# Reading an antibody's interface with a Metallosphaera DUF3211 protein

The target is a DUF3211 domain-containing protein from Metallosphaera: MILELSVGTSHDVESLRIILSDPYFVLPAIFPSIKELKILGGSFQGYANYLGIEHEVSGNIYISKNEVTYPFTLSKGKNLGAGKLTFYLTPGRVLIRLEYEGWMERLAGGLLRGWVKKFSNDLEEKVRMERIKRKI

The starting binder is an antibody Fv: VH: EVQLVQSGAEVKKPGESLKISCKGSGYTFTSYYIGWVRQMPGKGLEWMGIIDPSNSKTRYSPSFQGQVTISADKSISTAYLQWSSLKASDTAMYYCARMDPSSDYGLPFDYWGQGTLVTVSS VL: QSVLTQPPSVSGAPGQRVTISCTGSSSKFGEDLEVHWYQQLPGTAPKLLIYGNDERPSGVPDRFSGSKSGTSASLAITGLQSEDEADYYCQSIDNNGTLLVFGGGTKLTVL

Modelled complex:
Amino acid sequence: MILELSVGTSHDVESLRIILSDPYFVLPAIFPSIKELKILGGSFQGYANYLGIEHEVSGNIYISKNEVTYPFTLSKGKNLGAGKLTFYLTPGRVLIRLEYEGWMERLAGGLLRGWVKKFSNDLEEKVRMERIKRKI
Amino acid sequence: EVQLVQSGAEVKKPGESLKISCKGSGYTFTSYYIGWVRQMPGKGLEWMGIIDPSNSKTRYSPSFQGQVTISADKSISTAYLQWSSLKASDTAMYYCARMDPSSDYGLPFDYWGQGTLVTVSS
Amino acid sequence: QSVLTQPPSVSGAPGQRVTISCTGSSSKFGEDLEVHWYQQLPGTAPKLLIYGNDERPSGVPDRFSGSKSGTSASLAITGLQSEDEADYYCQSIDNNGTLLVFGGGTKLTVL
């Protein structure tokens, strides 16, 4: 499953890179049920839930000048799903790419698509509010 | 052959307790979730809750939270639905149904029990 | 009360095509979520008829088909037969992934 969204923005690339590289800003938007989120270096770990089906969410955060990438794994026992959320940053535009395959690909993929679409629609205002909060 | 065989019909009075069963066969019981579905006379299907028999973790529909208890005994491949004090409004058909938590096609109920009719009257 | 809305009844003559709609609430149902369908013959348990919007389990005739566009799903039955007289339910999850939801059901009458 692959989703690509193009979002217009008034925010500069540096501000977007800073905010979108913060897992406490991004991950609750694409995993609304996430809890016990722990960040260690460039890695993250937490737990999410679909209909009482608890599973682990883990991954990494890779940051470059024009790109922020969140490769992640969903796991429940031997069942594994692999995904990647990428933000491509250019002046005036953010391209958001979501990939997911494996465990419950249709259900988890459908939920993730809906949550990423909502995040994309809210992005301009959420970043504006976050920049005010961080004074950047 | 996958089968879910439910316990027989029950006629009860208000205030009585009841535990009905759903026995799975023809598959690895702990690899699949069991859901319970109520159908009141002449009405549609209502999801009550789901259990993972491997660890007994449950999820209840808000309408049924605190109203029933869902449990499982994996040693005999059986799930249960239980009331501590029945009401006349509990009169309904109750189905168990199986879900594959590892399926790529989401969470349809792929196999259903035959149903257990519960009648609660004075 | 339903996140998924179905017409209460539909009817058709033998050999005709009928469709049954399942329309999701825009606020509680995501357009990217899949819909499953169940057939409940009179006096029997529900049976999985269509899953993942359009997939047929083994043993389900190809005259049953499903489709979905946005938040609206459809079950089509062609070559209608008297044994198709049943109640039909759509099912999915809510857009938060926390609730299993059924449509209210549609009674199909074969004239």
């Amino acid at each position: 499953m692959i989703l690509e969204l193009s979002v217009g923005t008034s925010h500069d690339v540096e501000s977007l890179r800073i905010i979108l590289s913060d897992p406490y800003f991004v991950l609750p938007a694409i995993f609304p049920s996430i809890k016990e989120l722990k960040i260690l270096g460039g890695s993250f770990q937490g737990y999410a839930n679909y209909l009482g089906i608890e599973h682990e969410v883990s991954g990494n955060i890779y940051i470059s000048k024009n790109e922020v990438t969140y490769p992640f794994t969903l796991s429940k026992g031997k069942n594994l799903g692999a995904g990647k959320l990428t933000f491509y940053l250019t002046p005036g535009r953010v391209l958001i790419r979501l990939e997911y395959e494996g465990w419950m690909e249709r259900l988890a993929g459908g939920l993730l698509r809906g949550w990423v679409k909502k995040f994309s629609n809210d992005l301009e205002e959420k970043v504006r509010m976050e920049r005010i909060k961080r004074k950047i | 052959e996958v089968q879910l065989v439910q316990s027989g019909a029950e006629v009860k009075k208000p205030g009585e307790s009841l535990k009905i069963s759903c026995k799975g066969s023809g598959y690895t019981f702990t690899s699949y979730y069991i859901g319970w579905v109520r159908q009141m006379p002449g009405k549609g299907l209502e999801w009550m809750g789901i259990i993972d028999p491997s660890n007994s973790k449950t999820r209840y529909s808000p309408s049924f939270q605190g109203q029933v208890t869902i449990s499982a005994d994996k040693s005999i491949s059986t799930a249960y639905l239980q009331w501590s004090s029945l009401k006349a409004s509990d009169t309904a058909m109750y189905y168990c149904a199986r879900m594959d938590p590892s399926s790529d096609y989401g969470l349809p109920f792929d196999y259903w029990g035959q149903g257990t009719l519960v009648t609660v009257s004075s | 009360q339903s996140v998924l809305t179905q017409p209460p009844s539909v009817s058709g003559a033998p050999g005709q095509r009928v469709t049954i709609s399942c329309t999701g609430s825009s606020s509680k149902f995501g357009e990217d979520l899949e819909v499953h369908w169940y057939q409940q013959l009179p006096g029997t348990a529900p049976k999985l008829l269509i899953y993942g919007n359009d997939e047929r389990p083994s043993g389900v005739p190809d005259r049953f088909s499903g489709s979905k566009s946005g938040t609206s799903a459809s079950l089509a039955i062609t070559g209608l037969q008297s044994e198709d007289e049943a109640d039909y339910y759509c099912q999915s999850i809510d857009n938060n992934g926390t609730l299993l939801v059924f449509g209210g059901g549609t009674k199909l009458t074969v004239l």

The site combines a hydrophobic patch (Leu51, Ile53, Met104, Leu107, Leu111) with a helical stretch bearing Gly110, Gly114 and the positively charged Arg106, Arg113 and Lys117. Target residues have no prefix, while H: and L: mark the binder's heavy and light chains, each numbered sequentially rather than by an antibody scheme. Every structure and outcome here is computed, not measured in a laboratory.

Each replacement is made on the best design so far, called the working design, and compared with it.

## L:Asp32Gln

Does L:Asp32Gln weaken the predicted interaction? Yes, and the starting design stays.

In CDR-L1, the aspartate lies against Gly110 and Arg113 and forms salt bridges with Arg113 and Lys117. Neutral glutamine keeps the packing but gives up the bridges with no new contact in return, which may account for the decline.

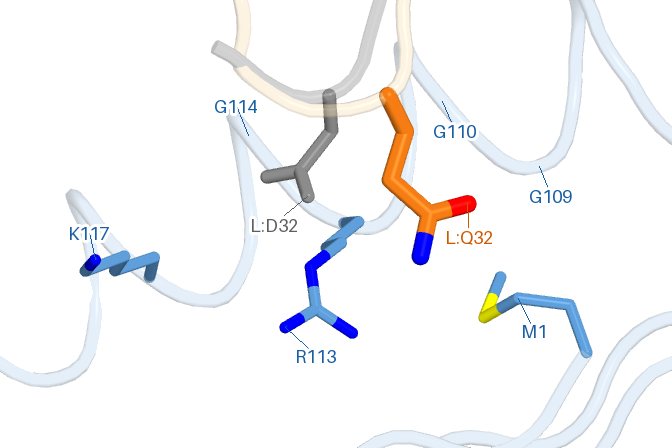
L:Asp32Gln, with the old side chain gray, the new one orange and target residues, including Gly110, Arg113 and Lys117, blue. Only one of the repeated predictions is pictured each time, with dashes for its possible hydrogen bonds; the text counts only contacts that most of the models share.

## H:Leu107Tyr

Is predicted binding preserved, improved or reduced following H:Leu107Tyr? It is reduced, so leucine remains.

This CDR-H3 leucine nestles among the target's Leu51, Ile53, Met104 and Leu107. Tyrosine retains only Leu51 and Met104, suggesting that a rigid ring fits this patch less well than a branched aliphatic side chain.

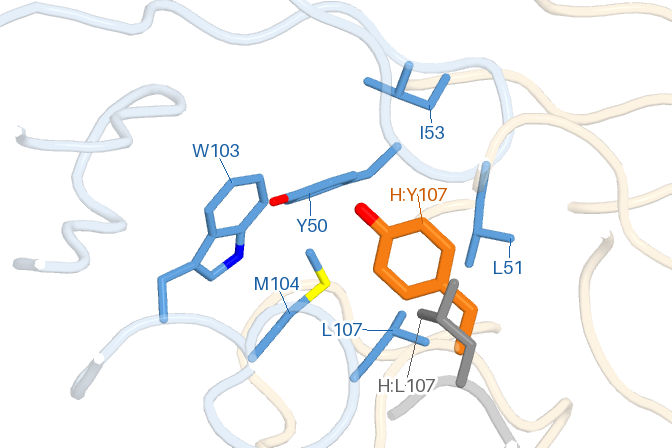
H:Leu107Tyr beside target Leu51, Ile53, Met104 and Leu107.

## L:Asn96Asp

Is the L:Asn96Asp design expected to bind more strongly or more weakly than the working design? More strongly, and it becomes the working design.

The CDR-L3 asparagine only grazes Leu111 and Trp115, and aspartate just brushes Trp115, so direct contacts do not explain the gain. Added negative charge may complement the site's basic residues from a distance.

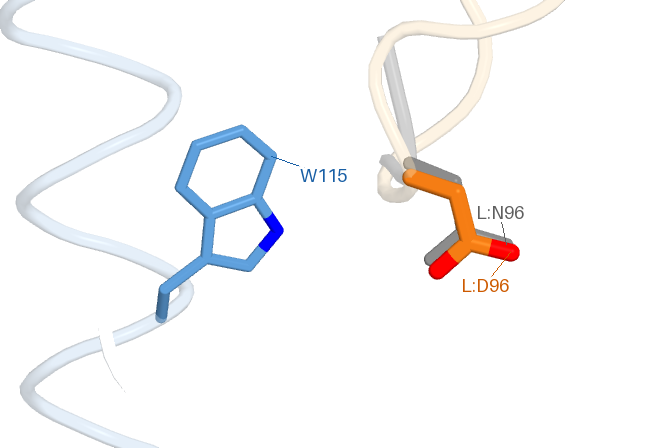
L:Asn96Asp beside target Trp115.

## L:Glu34Ser

Does L:Glu34Ser loosen the modelled interaction? Yes, severely, and it is dropped.

This CDR-L1 glutamate rests against Arg106 and forms a salt bridge with it. With serine, the binder cannot be placed reliably on the target, so its contacts are unknown. A short, neutral side chain presumably cannot maintain the pairing.

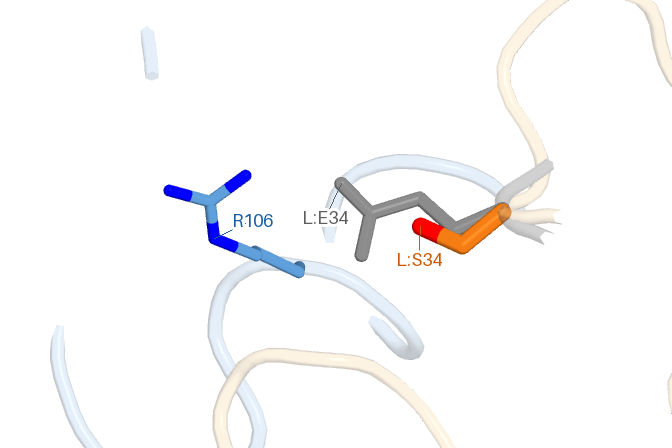
L:Glu34Ser with target Arg106.

## L:Gly97Tyr

Does L:Gly97Tyr preserve, improve or reduce computed binding? It reduces it greatly, so glycine stays.

The CDR-L3 glycine makes a backbone-to-backbone hydrogen bond with Leu51. The tyrosine design yields no trustworthy arrangement of the complex, but such a close approach of main chains probably leaves little room for a side chain.

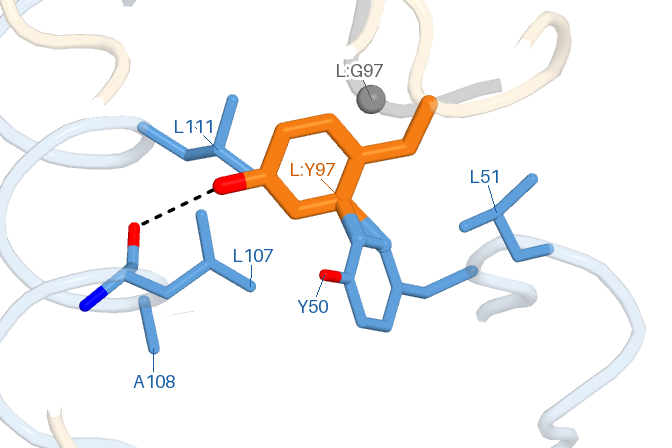
L:Gly97Tyr with target Tyr50, Leu51, Leu107 and Leu111.

## H:Tyr105Gln

Which describes the H:Tyr105Gln design, a stronger binder or a weaker one? Neither; it is predicted to bind about equally, and tyrosine is retained.

The CDR-H3 tyrosine leans on Arg106, whereas glutamine finds no lasting partner. H:Asp104 also loses its backbone hydrogen bond to Arg106, and H:Leu107 its contact with Leu51. However, Arg106 gains a hydrogen bond from the L:Gly52 backbone and a salt bridge with L:Glu55, which may offset those losses.

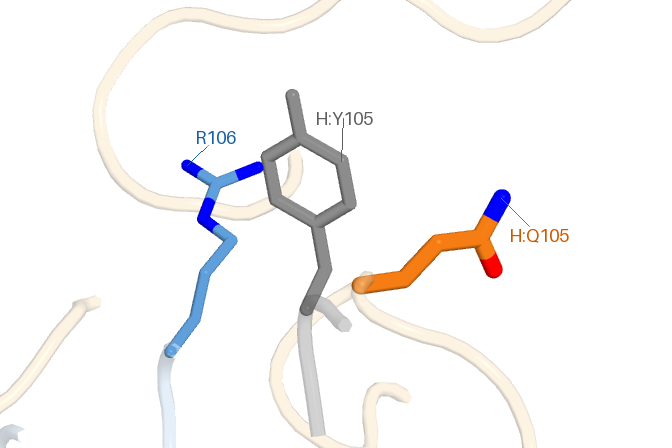
H:Tyr105Gln beside target Arg106.

## L:Asp32Ala

Is the predicted interaction weakened by L:Asp32Ala? Yes, and the working design is unchanged.

In the working design, aspartate touches Gly110 and Arg113 and pairs with Lys117. Alanine reaches only Gly110, and neighbouring L:Glu31 loses its own bridge to Lys117. A methyl group seems to offer too little surface to compensate.

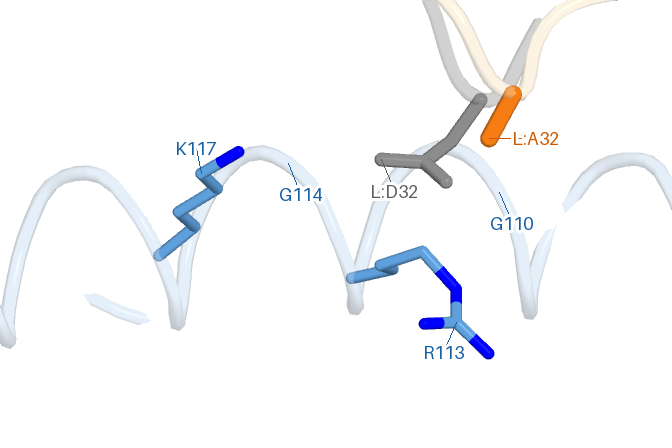
L:Asp32Ala beside target Gly110, Arg113, Gly114 and Lys117.

## L:Gly97Pro

After L:Gly97Pro, is modelled binding maintained, improved or reduced? It is sharply reduced, and proline is discarded.

Proline, which has a constrained backbone and no amide hydrogen, loses the bond to Leu51 and holds no stable contact. H:Tyr33 gains contacts with Gly52 and Ile53, but L:Asp32 loses its bridge to Lys117 and L:Ile93 leaves Leu111. Together with tyrosine, this suggests the loop depends on glycine's small size or flexibility.

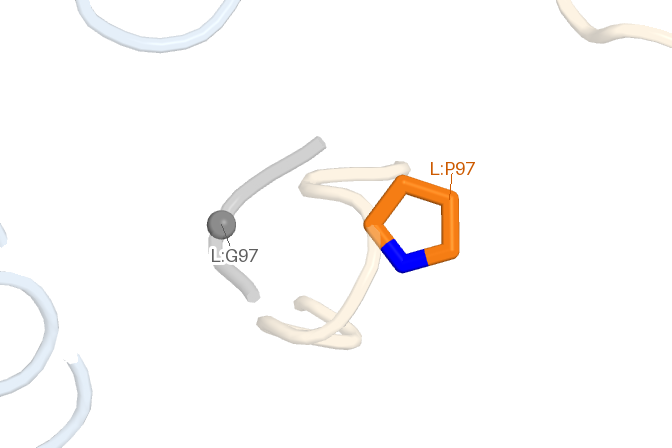
L:Gly97Pro, with the old binder laid onto the new pose and no target residue near enough to draw.

## L:Asp32Glu

Does L:Asp32Glu make a stronger predicted binder or a weaker one? A weaker one, which is set aside.

Glutamate keeps the packing against Gly110 and Arg113 and the bridge to Lys117, and adds a bridge to Arg113. These contacts do not explain the decline, but they caution against judging a design by its salt bridges alone.

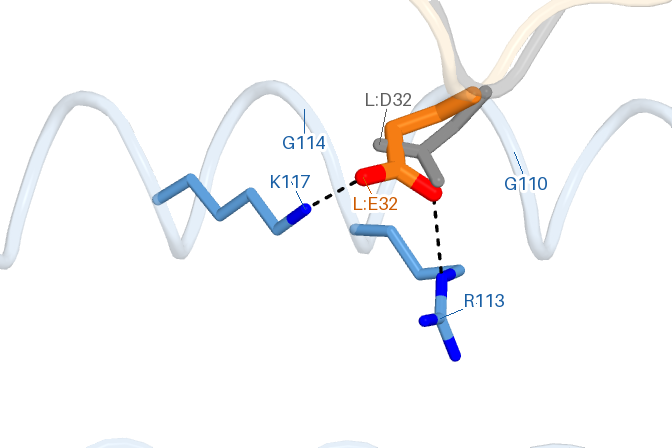
L:Asp32Glu beside target Gly110, Arg113, Gly114 and Lys117.

## L:Asp32Thr

Does L:Asp32Thr weaken the computed interaction? Yes, by a wide margin, so it is not kept.

Threonine still meets Gly110 and Arg113 and adds a hydrogen bond to the Gly110 backbone, but the Lys117 bridge disappears. Branching close to the main chain may fit poorly here, though the contacts leave the size of the drop unexplained.

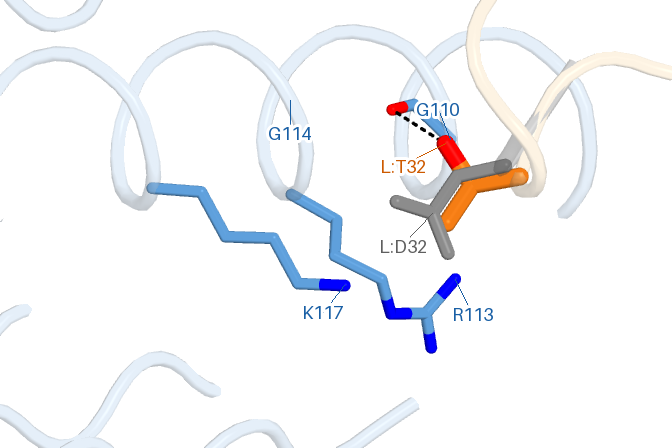
L:Asp32Thr beside target Gly110, Arg113, Gly114 and Lys117.

## H:Gly106Asp

Is binding expected to hold, rise or fall with H:Gly106Asp? It is expected to fall steeply, and glycine remains.

This CDR-H3 glycine scarcely reaches the target's Leu107, while aspartate presses against it and hydrogen-bonds to its backbone. The added contact may be outweighed by loop strain or by the cost of placing a charge beside a hydrophobic patch.

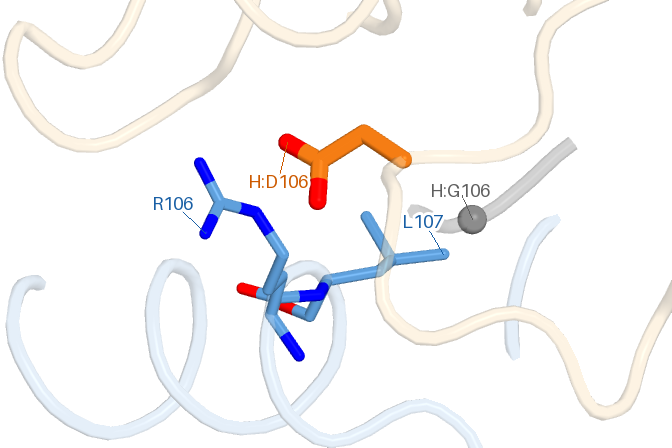
H:Gly106Asp beside target Arg106 and Leu107.

## H:Asp104Gly

Is the H:Asp104Gly design a stronger or a weaker binder? The prediction is weaker, so aspartate stays.

This CDR-H3 aspartate bonds through its backbone to the backbones of target Arg106 and Leu107. Glycine merely skims Arg106, and H:Leu107 loses Leu51. Glycine has the same hydrogen-bonding backbone groups, so its flexibility probably lets them drift out of position.

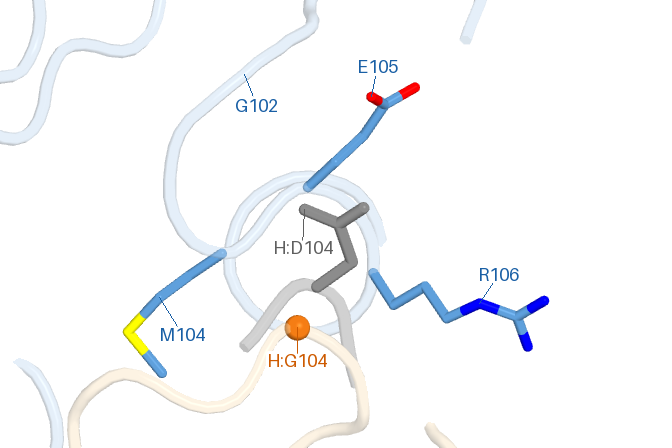
H:Asp104Gly beside target Gly102, Met104, Glu105 and Arg106.

## L:Glu34Gln

Does the predicted interaction suffer with L:Glu34Gln? Yes, greatly, and glutamate is retained.

Glutamine is nearly the same shape and still lies against Arg106, but it forms no salt bridge. Read alongside serine, this points to the negative charge as the important feature.

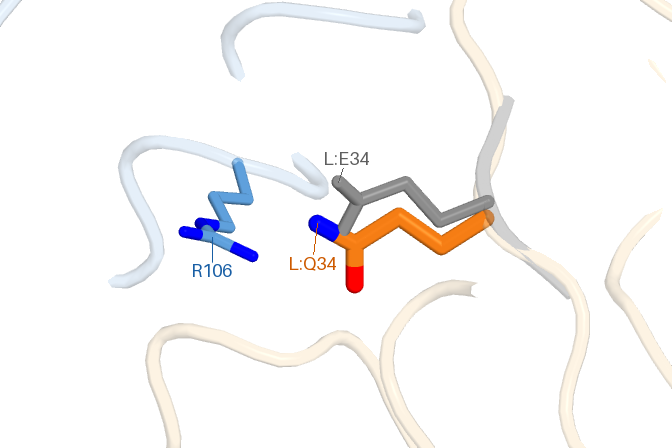
L:Glu34Gln beside target Arg106.

## H:Leu107Trp

Is modelled binding preserved, improved or reduced by H:Leu107Trp? It is much reduced, and leucine stays.

Tryptophan keeps the working design's contacts with Leu51, Ile53 and Met104 and adds target Tyr50 and Leu107. Meanwhile, H:Pro101 loses its backbone hydrogen bond to Trp103, and L:Ile93 parts from Leu111. As with tyrosine, the ring appears too bulky, here disturbing other parts of the interface.

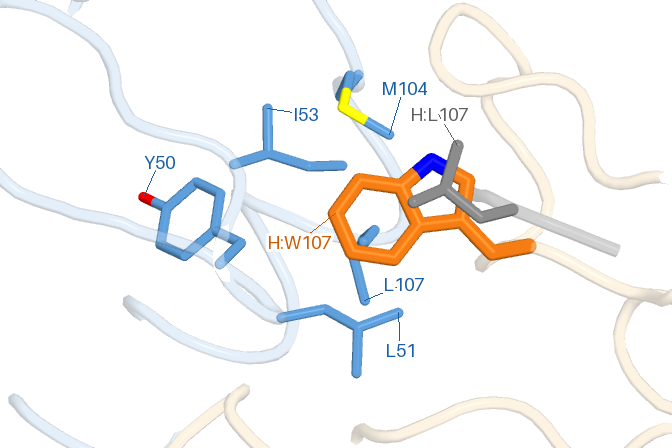
H:Leu107Trp beside target Tyr50, Leu51, Ile53, Met104 and Leu107.

## L:Gly30Asn

Which is the L:Gly30Asn design predicted to be, a stronger binder or a weaker one? A far stronger one, and it becomes the working design.

The CDR-L1 glycine has no persistent target contact, and asparagine only brushes Gly114. So light a touch does not explain the gain; asparagine may steady the loop in a useful shape.

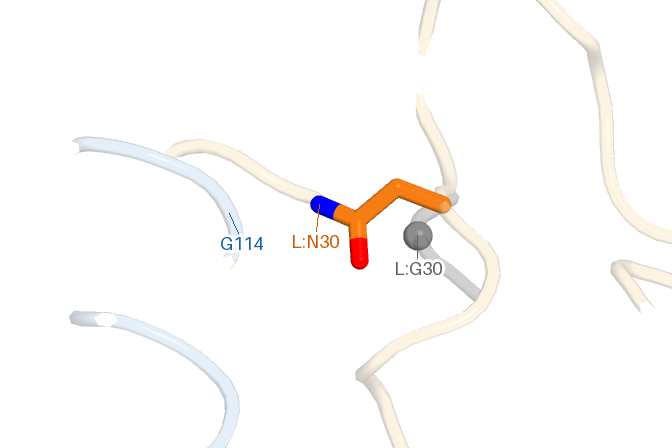
L:Gly30Asn beside target Gly114.

## L:Asp32Phe

Does L:Asp32Phe weaken the modelled interaction? No, it tightens it, and the replacement is carried forward.

Phenylalanine surrenders the salt bridges to Arg113 and Lys117 but spreads across Leu3, Gly110, Arg113, Gly114 and Lys117. The helix glycines probably leave a flat surface for the ring, flanked by the hydrocarbon stems of arginine and lysine. None of the other replacements here packs so broadly, though only phenylalanine is tested with L:Asn30 present.

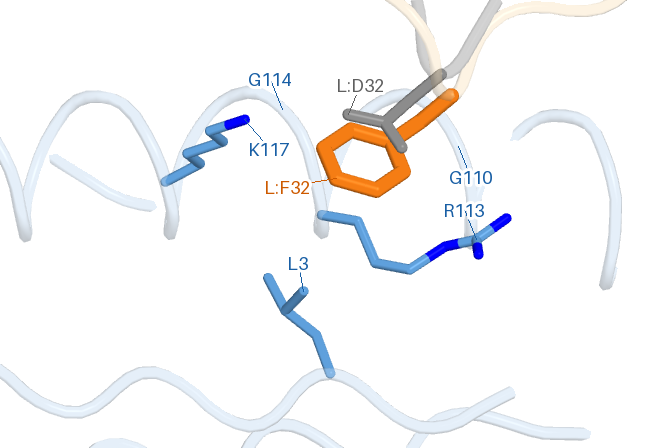
L:Asp32Phe beside target Leu3, Gly110, Arg113, Gly114 and Lys117.

## L:Gly30Asn + L:Asp32Phe + L:Asn96Asp

The best design combines these replacements, has a confidently modelled interface and is predicted to bind far better than the start: VH: EVQLVQSGAEVKKPGESLKISCKGSGYTFTSYYIGWVRQMPGKGLEWMGIIDPSNSKTRYSPSFQGQVTISADKSISTAYLQWSSLKASDTAMYYCARMDPSSDYGLPFDYWGQGTLVTVSS VL: QSVLTQPPSVSGAPGQRVTISCTGSSSKFNEFLEVHWYQQLPGTAPKLLIYGNDERPSGVPDRFSGSKSGTSASLAITGLQSEDEADYYCQSIDNDGTLLVFGGGTKLTVL

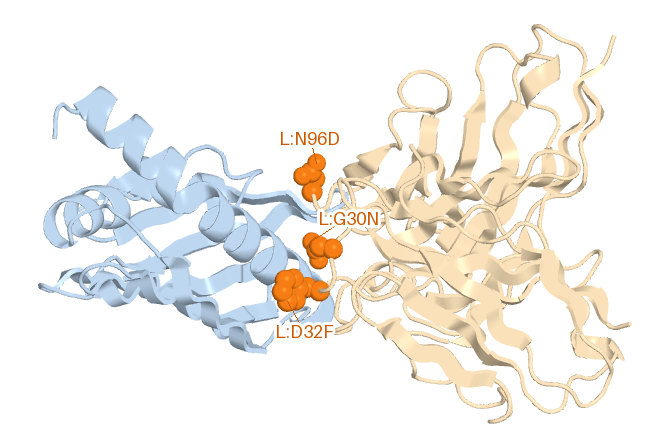
The whole final complex, with the target pale blue, the binder pale orange and the side chains of L:Gly30Asn + L:Asp32Phe + L:Asn96Asp as orange spheres.

## What this target wants from a binder

The predictions favor a negative charge at L:Glu34 facing Arg106, and backbone hydrogen bonds from L:Gly97 to Leu51 and from H:Asp104 to target Arg106 and Leu107. Hydrophobic side chains at L:Leu33, L:Ile93, L:Leu100, H:Tyr33 and H:Trp47 cover the nonpolar patch, and H:Lys57 pairs with Glu54, though no replacement tests these positions.

They also favor the aromatic L:Phe32 over Gly110 and Gly114, with the polar L:Asn30 and acidic L:Asp96 at the rim. H:Tyr105 tolerates glutamine.

They disfavor neutralizing L:Glu34, putting tyrosine or proline at L:Gly97, adding a charge at H:Gly106, trimming H:Asp104 to glycine and enlarging H:Leu107 to an aromatic residue. In place of L:Asp32, glutamine, alanine, glutamate and threonine all fare worse. Extra contacts appear to help only when they leave the rest of the interface intact.